# A minibinder against a HIT family hydrolase

Our target is a diadenosine tetraphosphate (Ap4A) hydrolase-like protein of the HIT family, from Candidatus Magasanikbacteria.

Target sequence: MECFVCDRIQQIKEGFNPYFVKEYETGYAVIADFQYYRGTTIFLCKEDKEELFQLEPSFKKKFLEEMSIVAEGVFKAFHPKKLNYELLGNSEAHMHWWLIPRYEDDEEPKLPVWYGNPKERFNEQEKPSETTLAELTATLKETLDELFY

The site combines a helix carrying F4, D7, R8, Q11 and E14, a loop running through F16, P18 and Y19, and a patch around D33, F34, I42, H96 and W98. F122, K127 and E130 also contribute.

The starting binder, 94 residues long: NDLSSDFSDDEVEFYDAILEAVQDAVAENPGASEDALVDLLMAELEETNGEQFQKLSQVDLRHVLMGLIRAIRAGETGLRQLVYRYMRGFKPIQ

Here is the predicted structure of the unmutated complex.
């Protein structure tokens, strides 16, 4: 099965993906490839399933709980005004939550993420440098490690 | 599975060059650290394949090289398909 999410999970297991932050029982927290909204984080589902109702019930409950824990970490790490949560999957069906910090100084702070132009968000200029990525991953990792469950 | 169908002919040529360079570097420098090998390979690939080199994120390429070095040192087989899988794993999630 050809799946970009699966390929990224394998890189995490092999220890060389620099976006990786923390492993949970049901998923992996990673810094997103584009940082138009600084601190944007993705929670990758360990199960290669396309819909929440396809997950085994106890795994599903844990997956939703762990997504919320990662969201709390993102909020505390990056101090946004609000988070936006997306579980879309039209391009990559393997379930992954987007956890998107929104700031008062965003260009359109009151509008949904999808209202904007994708070319601005997914622009090569919005990819983090090695230094920025290291700072983002370290900040989020430290924050998540301090959360107790 | 031939993962090369996910890439252009120029990309395939470049990825094959990456694999050859990494294999040579590991063989010629058996005691070198991963960081030293990655630095050497980044410089070599920029010099020999500058056009394709400039199209990639340096973060992403450095970590593909790290993964390949580890795989070669671990004695993994099927390295050509491995390099394509590694490159595919850095395609942005949208």
């Amino acid at each position: 099965m050809e799946c970009f999410v699966c390929d990224r999970i394998q890189q995490i297991k092999e220890g060389f993906n620099p976006y990786f932050v923390k492993e949970y029982e049901t998923g992996y927290a990673v810094i997103a490839d584009f940082q138009y909204y600084r601190g944007t984080t993705i929670f990758l589902c360990k199960e290669d399933k396309e819909e929440l109702f396809q997950l085994e019930p106890s795994f599903k409950k844990k997956f939703l709980e762990e997504m919320s824990i990662v969201a709390e970490g993102v909020f505390k790490a990056f101090h946004p005004k609000k988070l936006n949560y997306e579980l879309l999957g039209n391009s990559e069906a393997h379930m992954h939550w987007w956890l998107i910090p929104r700031y008062e100084d965003d260009e359109e702070p009151k509008l949904p993420v999808w209202y904007g132009n994708p070319k601005e968000r997914f622009n090569e200029q919005e990819k983090p440098s090695e230094t920025t990525l290291a700072e983002l991953t370290a900040t989020l990792k430290e924050t998540l490690d301090e959360l107790f469950y | 599975n031939d993962l090369s169908s996910d890439f252009s002919d120029d990309e395939v040529e470049f990825y094959d060059a990456i694999l050859e360079a990494v294999q040579d570097a590991v063989a010629e420098n058996p005691g070198a650290s991963e960081d030293a090998l990655v630095d050497l390979l980044m410089a070599e690939l920029e010099e020999t394949n500058g056009e394709q080199f400039q199209k990639l994120s340096q973060v992403d390429l450095r970590h593909v090289l790290m993964g390949l070095i580890r795989a070669i040192r671990a004695g993994e087989t099927g390295l050509r398909q491995l390099v394509y899988r590694y490159m595919r794993g850095f395609k942005p999630i949208q």

Its fourth helix lay along the target's F16–Y19 loop, its fifth met the helix bearing R8, and its C-terminal tail reached toward F34 and F122. Every structure and binding outcome here came from computation, and nothing was measured. Each mutant was compared with the best design so far, which we'll call the parent sequence. Mutations always refer to the binder.

## The termini and the scaffold

Let's begin with L3I+I93V. L3 only grazed target E2, while I93 packed against target R8, I42 and H96 and hydrogen-bonded through its backbone to D33. The mutant came out behind in the prediction and was dropped. It had no reliable bound structure. Valine, one carbon shorter, may have underfilled the space at 93, though L3I could share the blame.

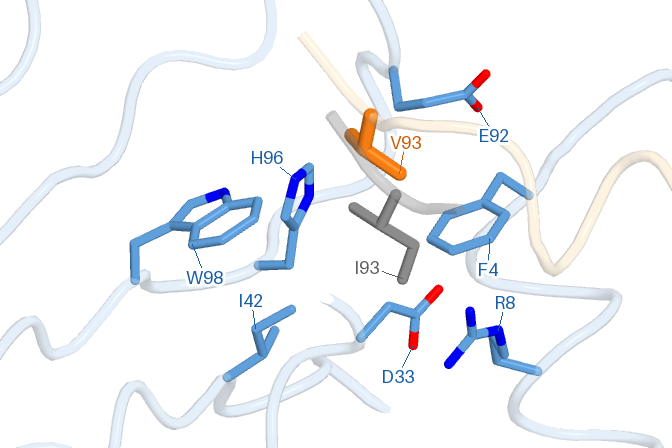
I93V near target R8, D33, I42, H96 and W98, with the old side chain in gray, the new one in orange and target residues in blue. Here and below, any dashes link polar atoms that lie close in one sampled model; the description keeps to bonds found in a majority of the models.

V38I+Q54K changed the second and third helices, where neither residue touched the target consistently. This pair was predicted to improve binding and became the parent sequence. The new residues also stayed clear of the target, so the contacts don't explain the gain.

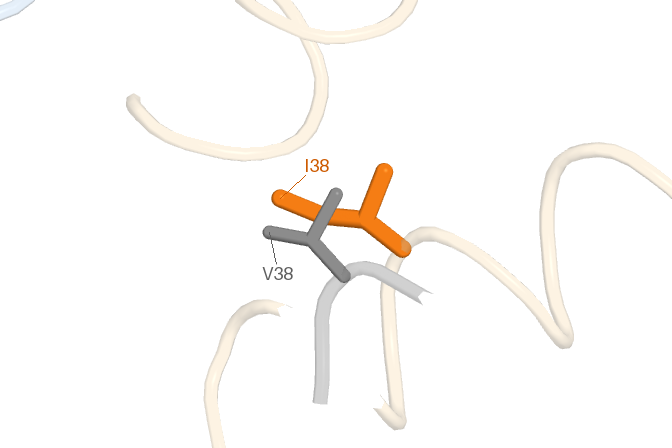
V38I, with no target residue close enough to draw.

## Along the fourth and fifth helices

Next came K55Y+D60Q. K55 brushed target E124, and D60 packed on and hydrogen-bonded to target Y19 while forming a salt bridge with K127. The prediction put this mutant far behind, with no dependable placement on the target. Glutamine can hydrogen-bond but has no charge to pair with lysine, a plausible cost, although the tyrosine was introduced alongside it.

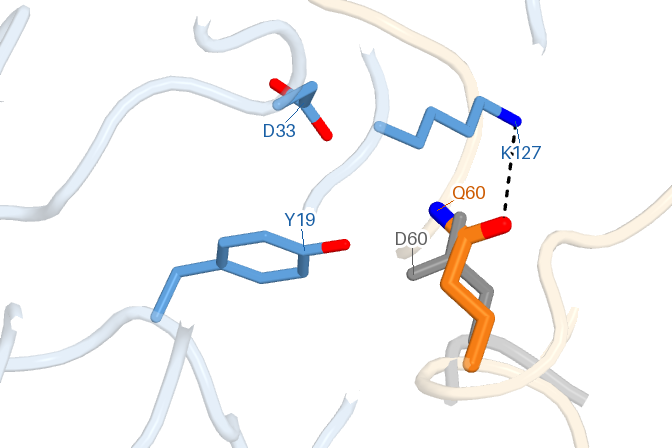
D60Q beside target Y19, D33 and K127.

In G67M+R85Y, the glycine had hardly reached target F16, and the arginine had formed a salt bridge with target E14. These mutations were predicted to impair binding. M67 did pack on F16, but Y85 only skimmed target Q10 and E14. Binder Y86 lost its hydrogen bond to E14, and both it and F90 came off F16. New packing by binder V59 on target L133, and I93 on target V5, apparently did not compensate.

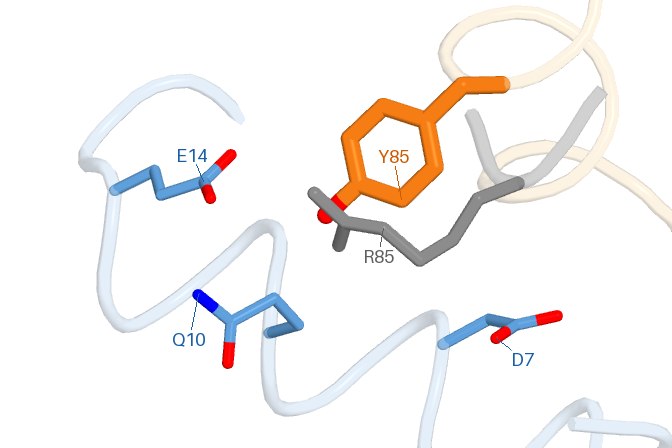
R85Y beside target D7, Q10 and E14.

## The tail and the end of the fifth helix

P92M+Q94R replaced a proline resting on target D33 and F34 and a glutamine resting on target F122. It came out far behind in the prediction, and its position on the target was uncertain. Proline restricts the backbone, so removing it may have loosened the tail, but we can't separate that from the arginine's effect.

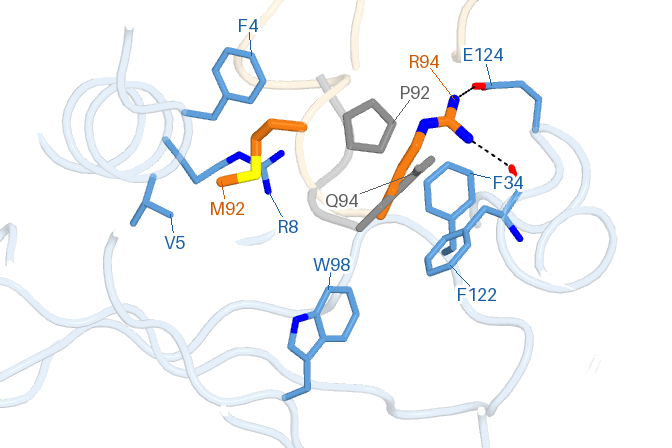
P92M+Q94R with target residues including F34, W98 and F122.

What about F90L+I93V? F90 packed against target Q11, F16, P18 and Y19, and I93 now touched target W98 as well as its earlier partners. The pair was predicted to impair binding severely, and no convincing complex emerged. Both replacements stayed hydrophobic but were smaller, suggesting that filling the space mattered.

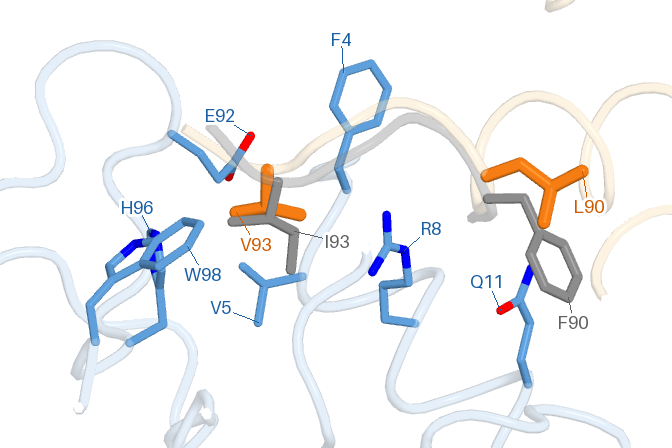
F90L+I93V with target residues including R8, Q11, H96 and W98.

S57N+Y86H combined a residue just within reach of target K127 with a much busier one. Y86 packed on target F16 and hydrogen-bonded to E14, while its backbone bonded to Q11. This mutant fell far behind in the prediction, without a trustworthy bound arrangement. Histidine is shorter than tyrosine and may not have spanned the same partners.

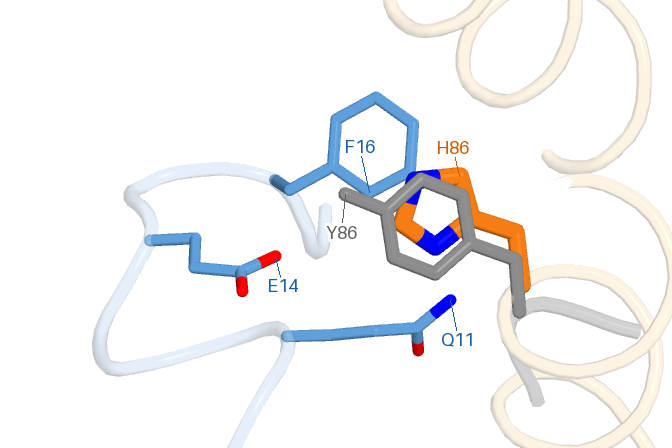
Y86H beside target Q11, E14 and F16.

Y86F+G89A changed that tyrosine again, along with a glycine whose backbone hydrogen-bonded to target R8. A large loss of binding was predicted, and again the binder could not be placed reliably. Phenylalanine lacks the hydroxyl for E14, while alanine might crowd the close approach to R8. Either could have been responsible.

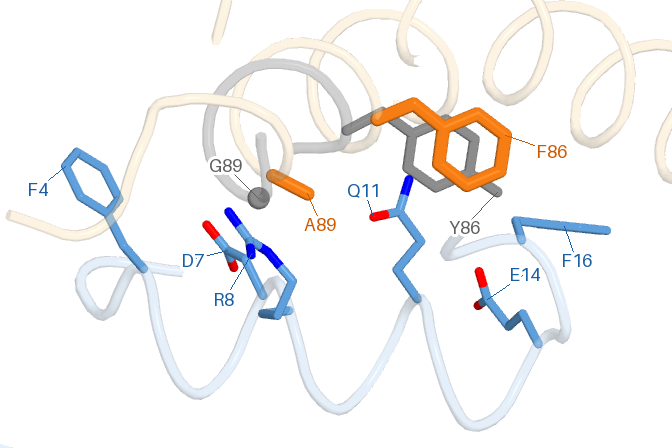
Y86F+G89A with target residues including R8, Q11, E14 and F16.

## Behind the binding face

L65I+T77K altered the fourth helix and the following loop, at positions with no lasting target contact. It came out ahead in the prediction, and both mutations joined the parent sequence. Neither new side chain engaged the target. An effect on the binder's own fold is possible, but the contacts give no explanation.

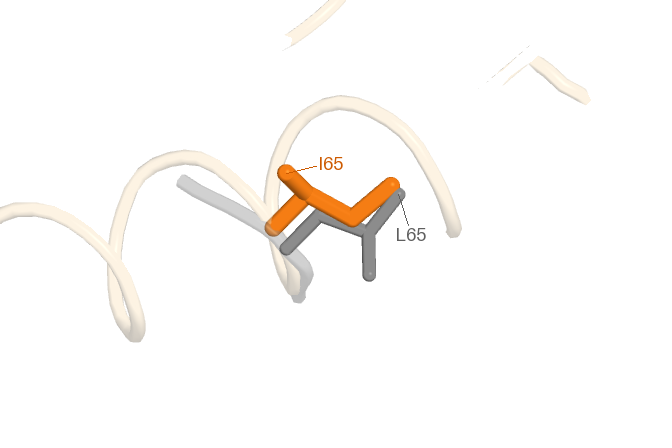
L65I, with no target residue near enough to be shown.

## Around target E14, E130 and F122

Y86I+Q94H took us back to the tyrosine at target Q11, E14 and F16, and the glutamine on target F122. The prediction placed it behind the parent sequence. I86 kept the backbone bond to Q11 and the packing on F16, H94 stayed on F122, and binder R70 gained a hydrogen bond to E14's backbone. Position 86, however, no longer bonded to E14, which may have been the cost.

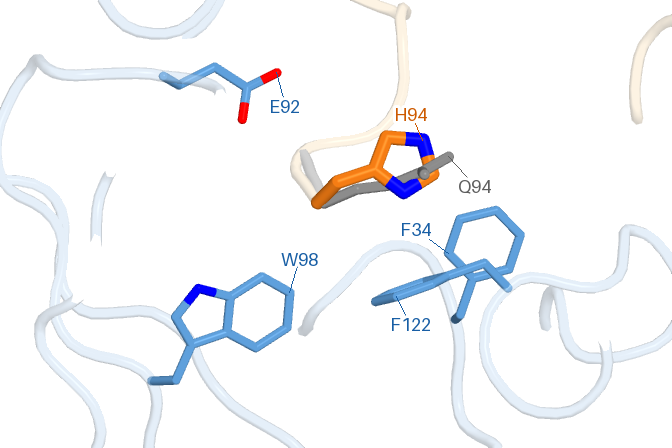
Q94H near target F34, E92, W98 and F122.

In S57A+R62N, the serine had lightly touched target K127, and the arginine had made a salt bridge with target E130. These changes were predicted to impair binding greatly. A57 packed on K127, N62 hydrogen-bonded to E130, and binder R88 gained packing on target D7. A neutral hydrogen bond was probably a poor substitute for the charge pair, though both mutants that changed S57 did badly too.

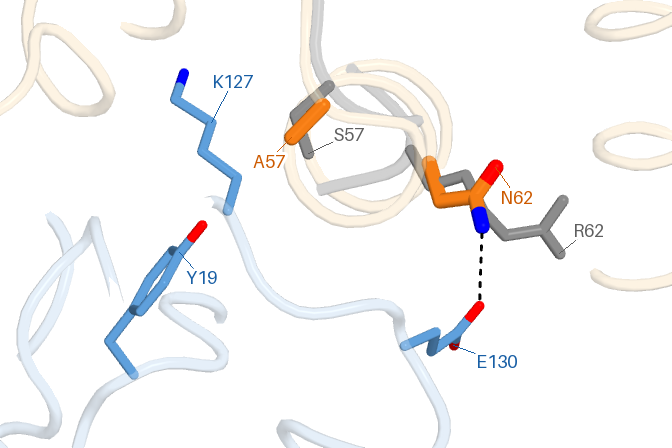
S57A+R62N beside target Y19, K127 and E130.

## Around target F4 and along the tail

Consider K91L+Q94R. K91 packed on target F4 and hydrogen-bonded through its backbone to R8, while Q94 lay against target F122. The mutant came out far behind in the prediction. Yet the new residues kept all those contacts, so contacts alone can't account for it. Losing the positive charge at 91, near the target's acidic E2 and D7, is one possibility.

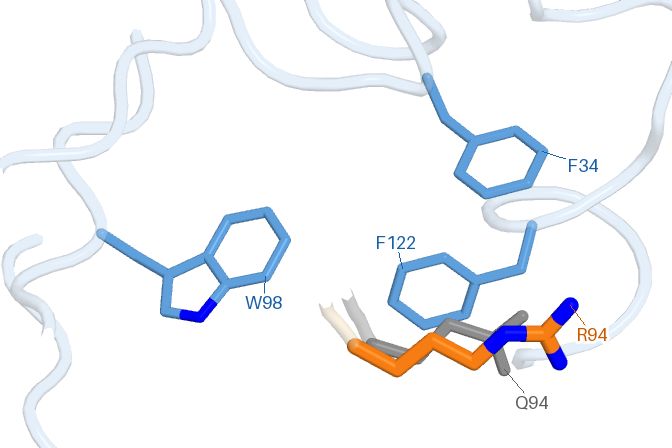
Q94R near target F34, W98 and F122.

R88K+Q94H paired another change at the F122 contact with one at R88, which packed on target E2 and F4 and formed salt bridges with E2 and D7. It was predicted to impair binding sharply, leaving no credible bound structure. The mutant with Q94H and Y86I had kept its placement, so suspicion falls on R88K. Lysine retains the charge but lacks arginine's broad guanidinium group, which can engage several partners.

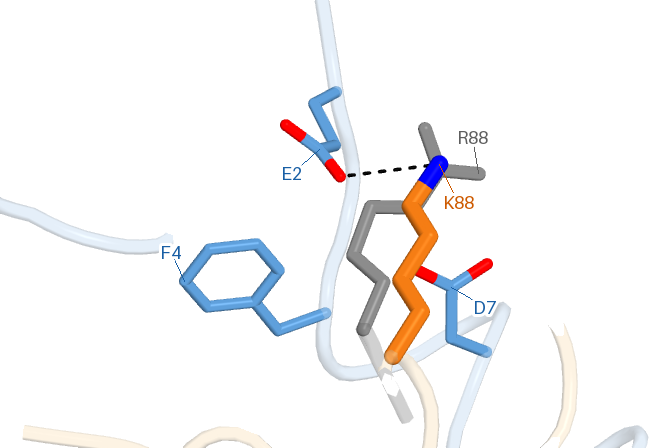
R88K beside target E2, F4 and D7.

D6Y+K91L replaced an aspartate with no stable target contact, together with the lysine at target F4 and R8. This one came out behind in the prediction. Y6 reached F4 and L91 preserved the lysine's contacts, but binder R62 lost its salt bridge to target E130. The extra packing apparently did not offset that loss or the missing charge at 91.

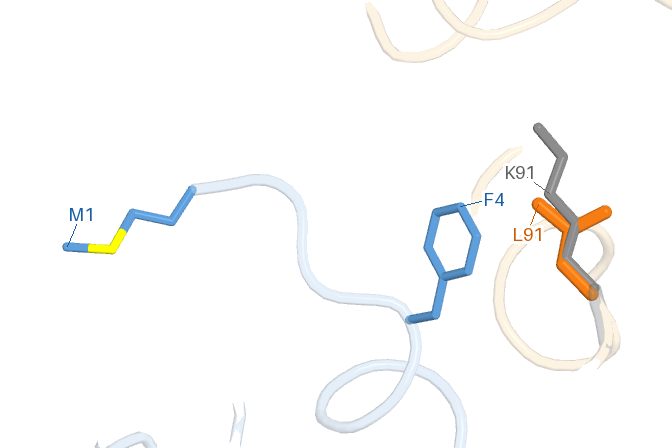
K91L beside target M1 and F4.

P92E+Q94E put acids in place of the proline on target D33 and F34 and the glutamine on target F122. The prediction left it far behind, with no well-defined complex. Besides losing the proline's rigidity, the tail may have been repelled by the target's own D33 and E92.

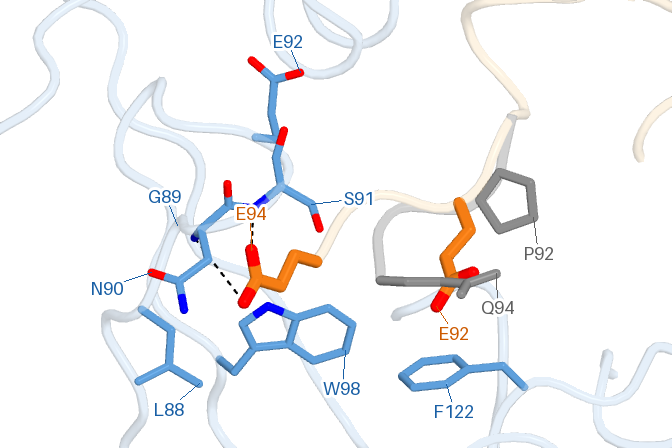
P92E+Q94E with target residues including S91, E92, W98 and F122.

K91L+Q94F made the residues facing target F4 and F122 both hydrophobic. It was predicted to impair binding substantially. L91 kept its contacts, and F94 packed on F122 and added a backbone hydrogen bond to target H96. Binder Y86 and I93 gained packing on target E14 and V5, respectively. However, binder P92 left target D33, I93 left I42, and R62 lost its salt bridge to E130. The bulky ring may have shifted the tail.

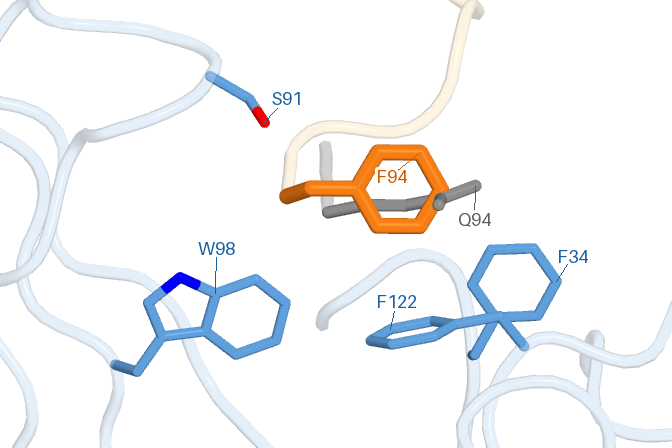
Q94F near target F34, S91, W98 and F122.

In M66L+K91R, the methionine had packed on target F16, and the lysine had met target F4 and R8. The pair was predicted to improve binding and became the parent sequence. L66 and R91 kept those contacts, while binder R85 and R88 gained packing on target D7. Since all the K91L mutants had fallen behind, positive charge at 91 may have helped, though M66L could equally deserve credit.

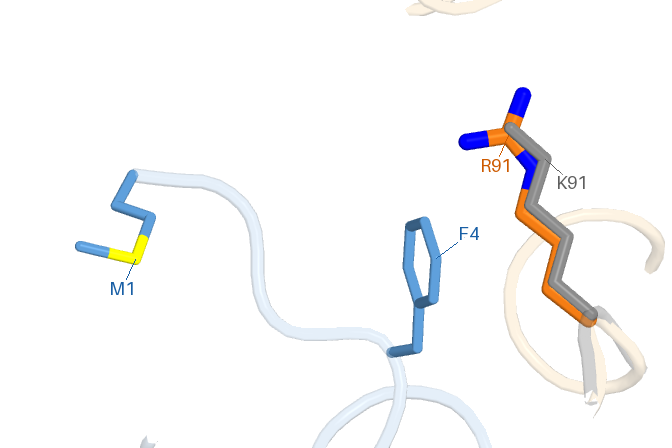
K91R beside target M1 and F4.

## Outward positions on the third and fifth helices

Q52M+Q81D changed two glutamines that made no regular contact with the target. It came out far behind in the prediction. Neither replacement touched the target steadily, though binder R91 gained a salt bridge to target E2 and R85 lost its packing on target D7. Aspartate may have destabilized the fifth helix, but the contacts do little to explain so large a drop.

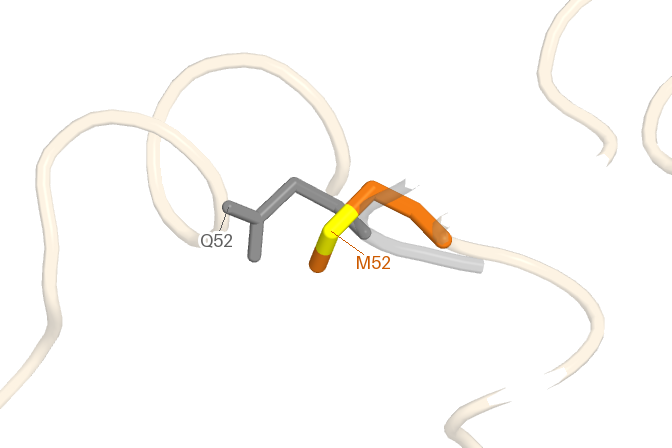
Q52M, with no target residue close enough to appear.

## The resulting complex

The best design carried V38I+Q54K+L65I+M66L+T77K+K91R. It came out far ahead of the starting binder in the prediction, with a confidently modelled interface.

Final sequence: NDLSSDFSDDEVEFYDAILEAVQDAVAENPGASEDALIDLLMAELEETNGEQFKKLSQVDLRHVILGLIRAIRAGEKGLRQLVYRYMRGFRPIQ

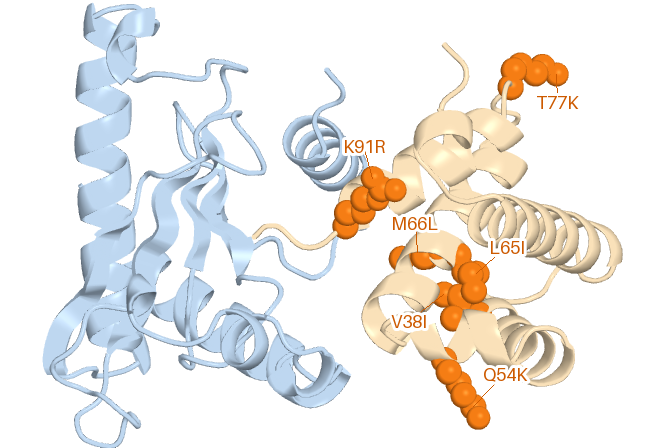
The whole final complex, with the target pale blue, the binder pale orange and side chains that differ from the start as orange spheres.

So what does this target want? Because the mutations came in pairs, the lessons for single positions are inferences. The predictions favor a tail with rigid P92 on target D33 and F34, a full-sized isoleucine at 93 against target R8, I42, H96 and W98, and glutamine at 94 on target F122. On the fifth helix, they favor Y86 with its hydroxyl for target E14, a small G89 next to target R8, and aromatic F90 on target Q11, P18 and Y19.

They also favor complementary charges: arginines at binder 85, 88 and 91 along the target's acidic N-terminal stretch, binder D60 facing target K127, and binder R62 facing target E130. Hydrophobic L66 suited the contact with target F16.

The predictions argue against shrinking the hydrophobic anchors, neutralizing those charges, or making the tail acidic. Even swaps as mild as arginine to lysine at 88 deserve caution, and added contacts were no guarantee of better predicted binding. The predicted gains came from mutants that preserved the interface chemistry, with most of the retained changes lying away from the target.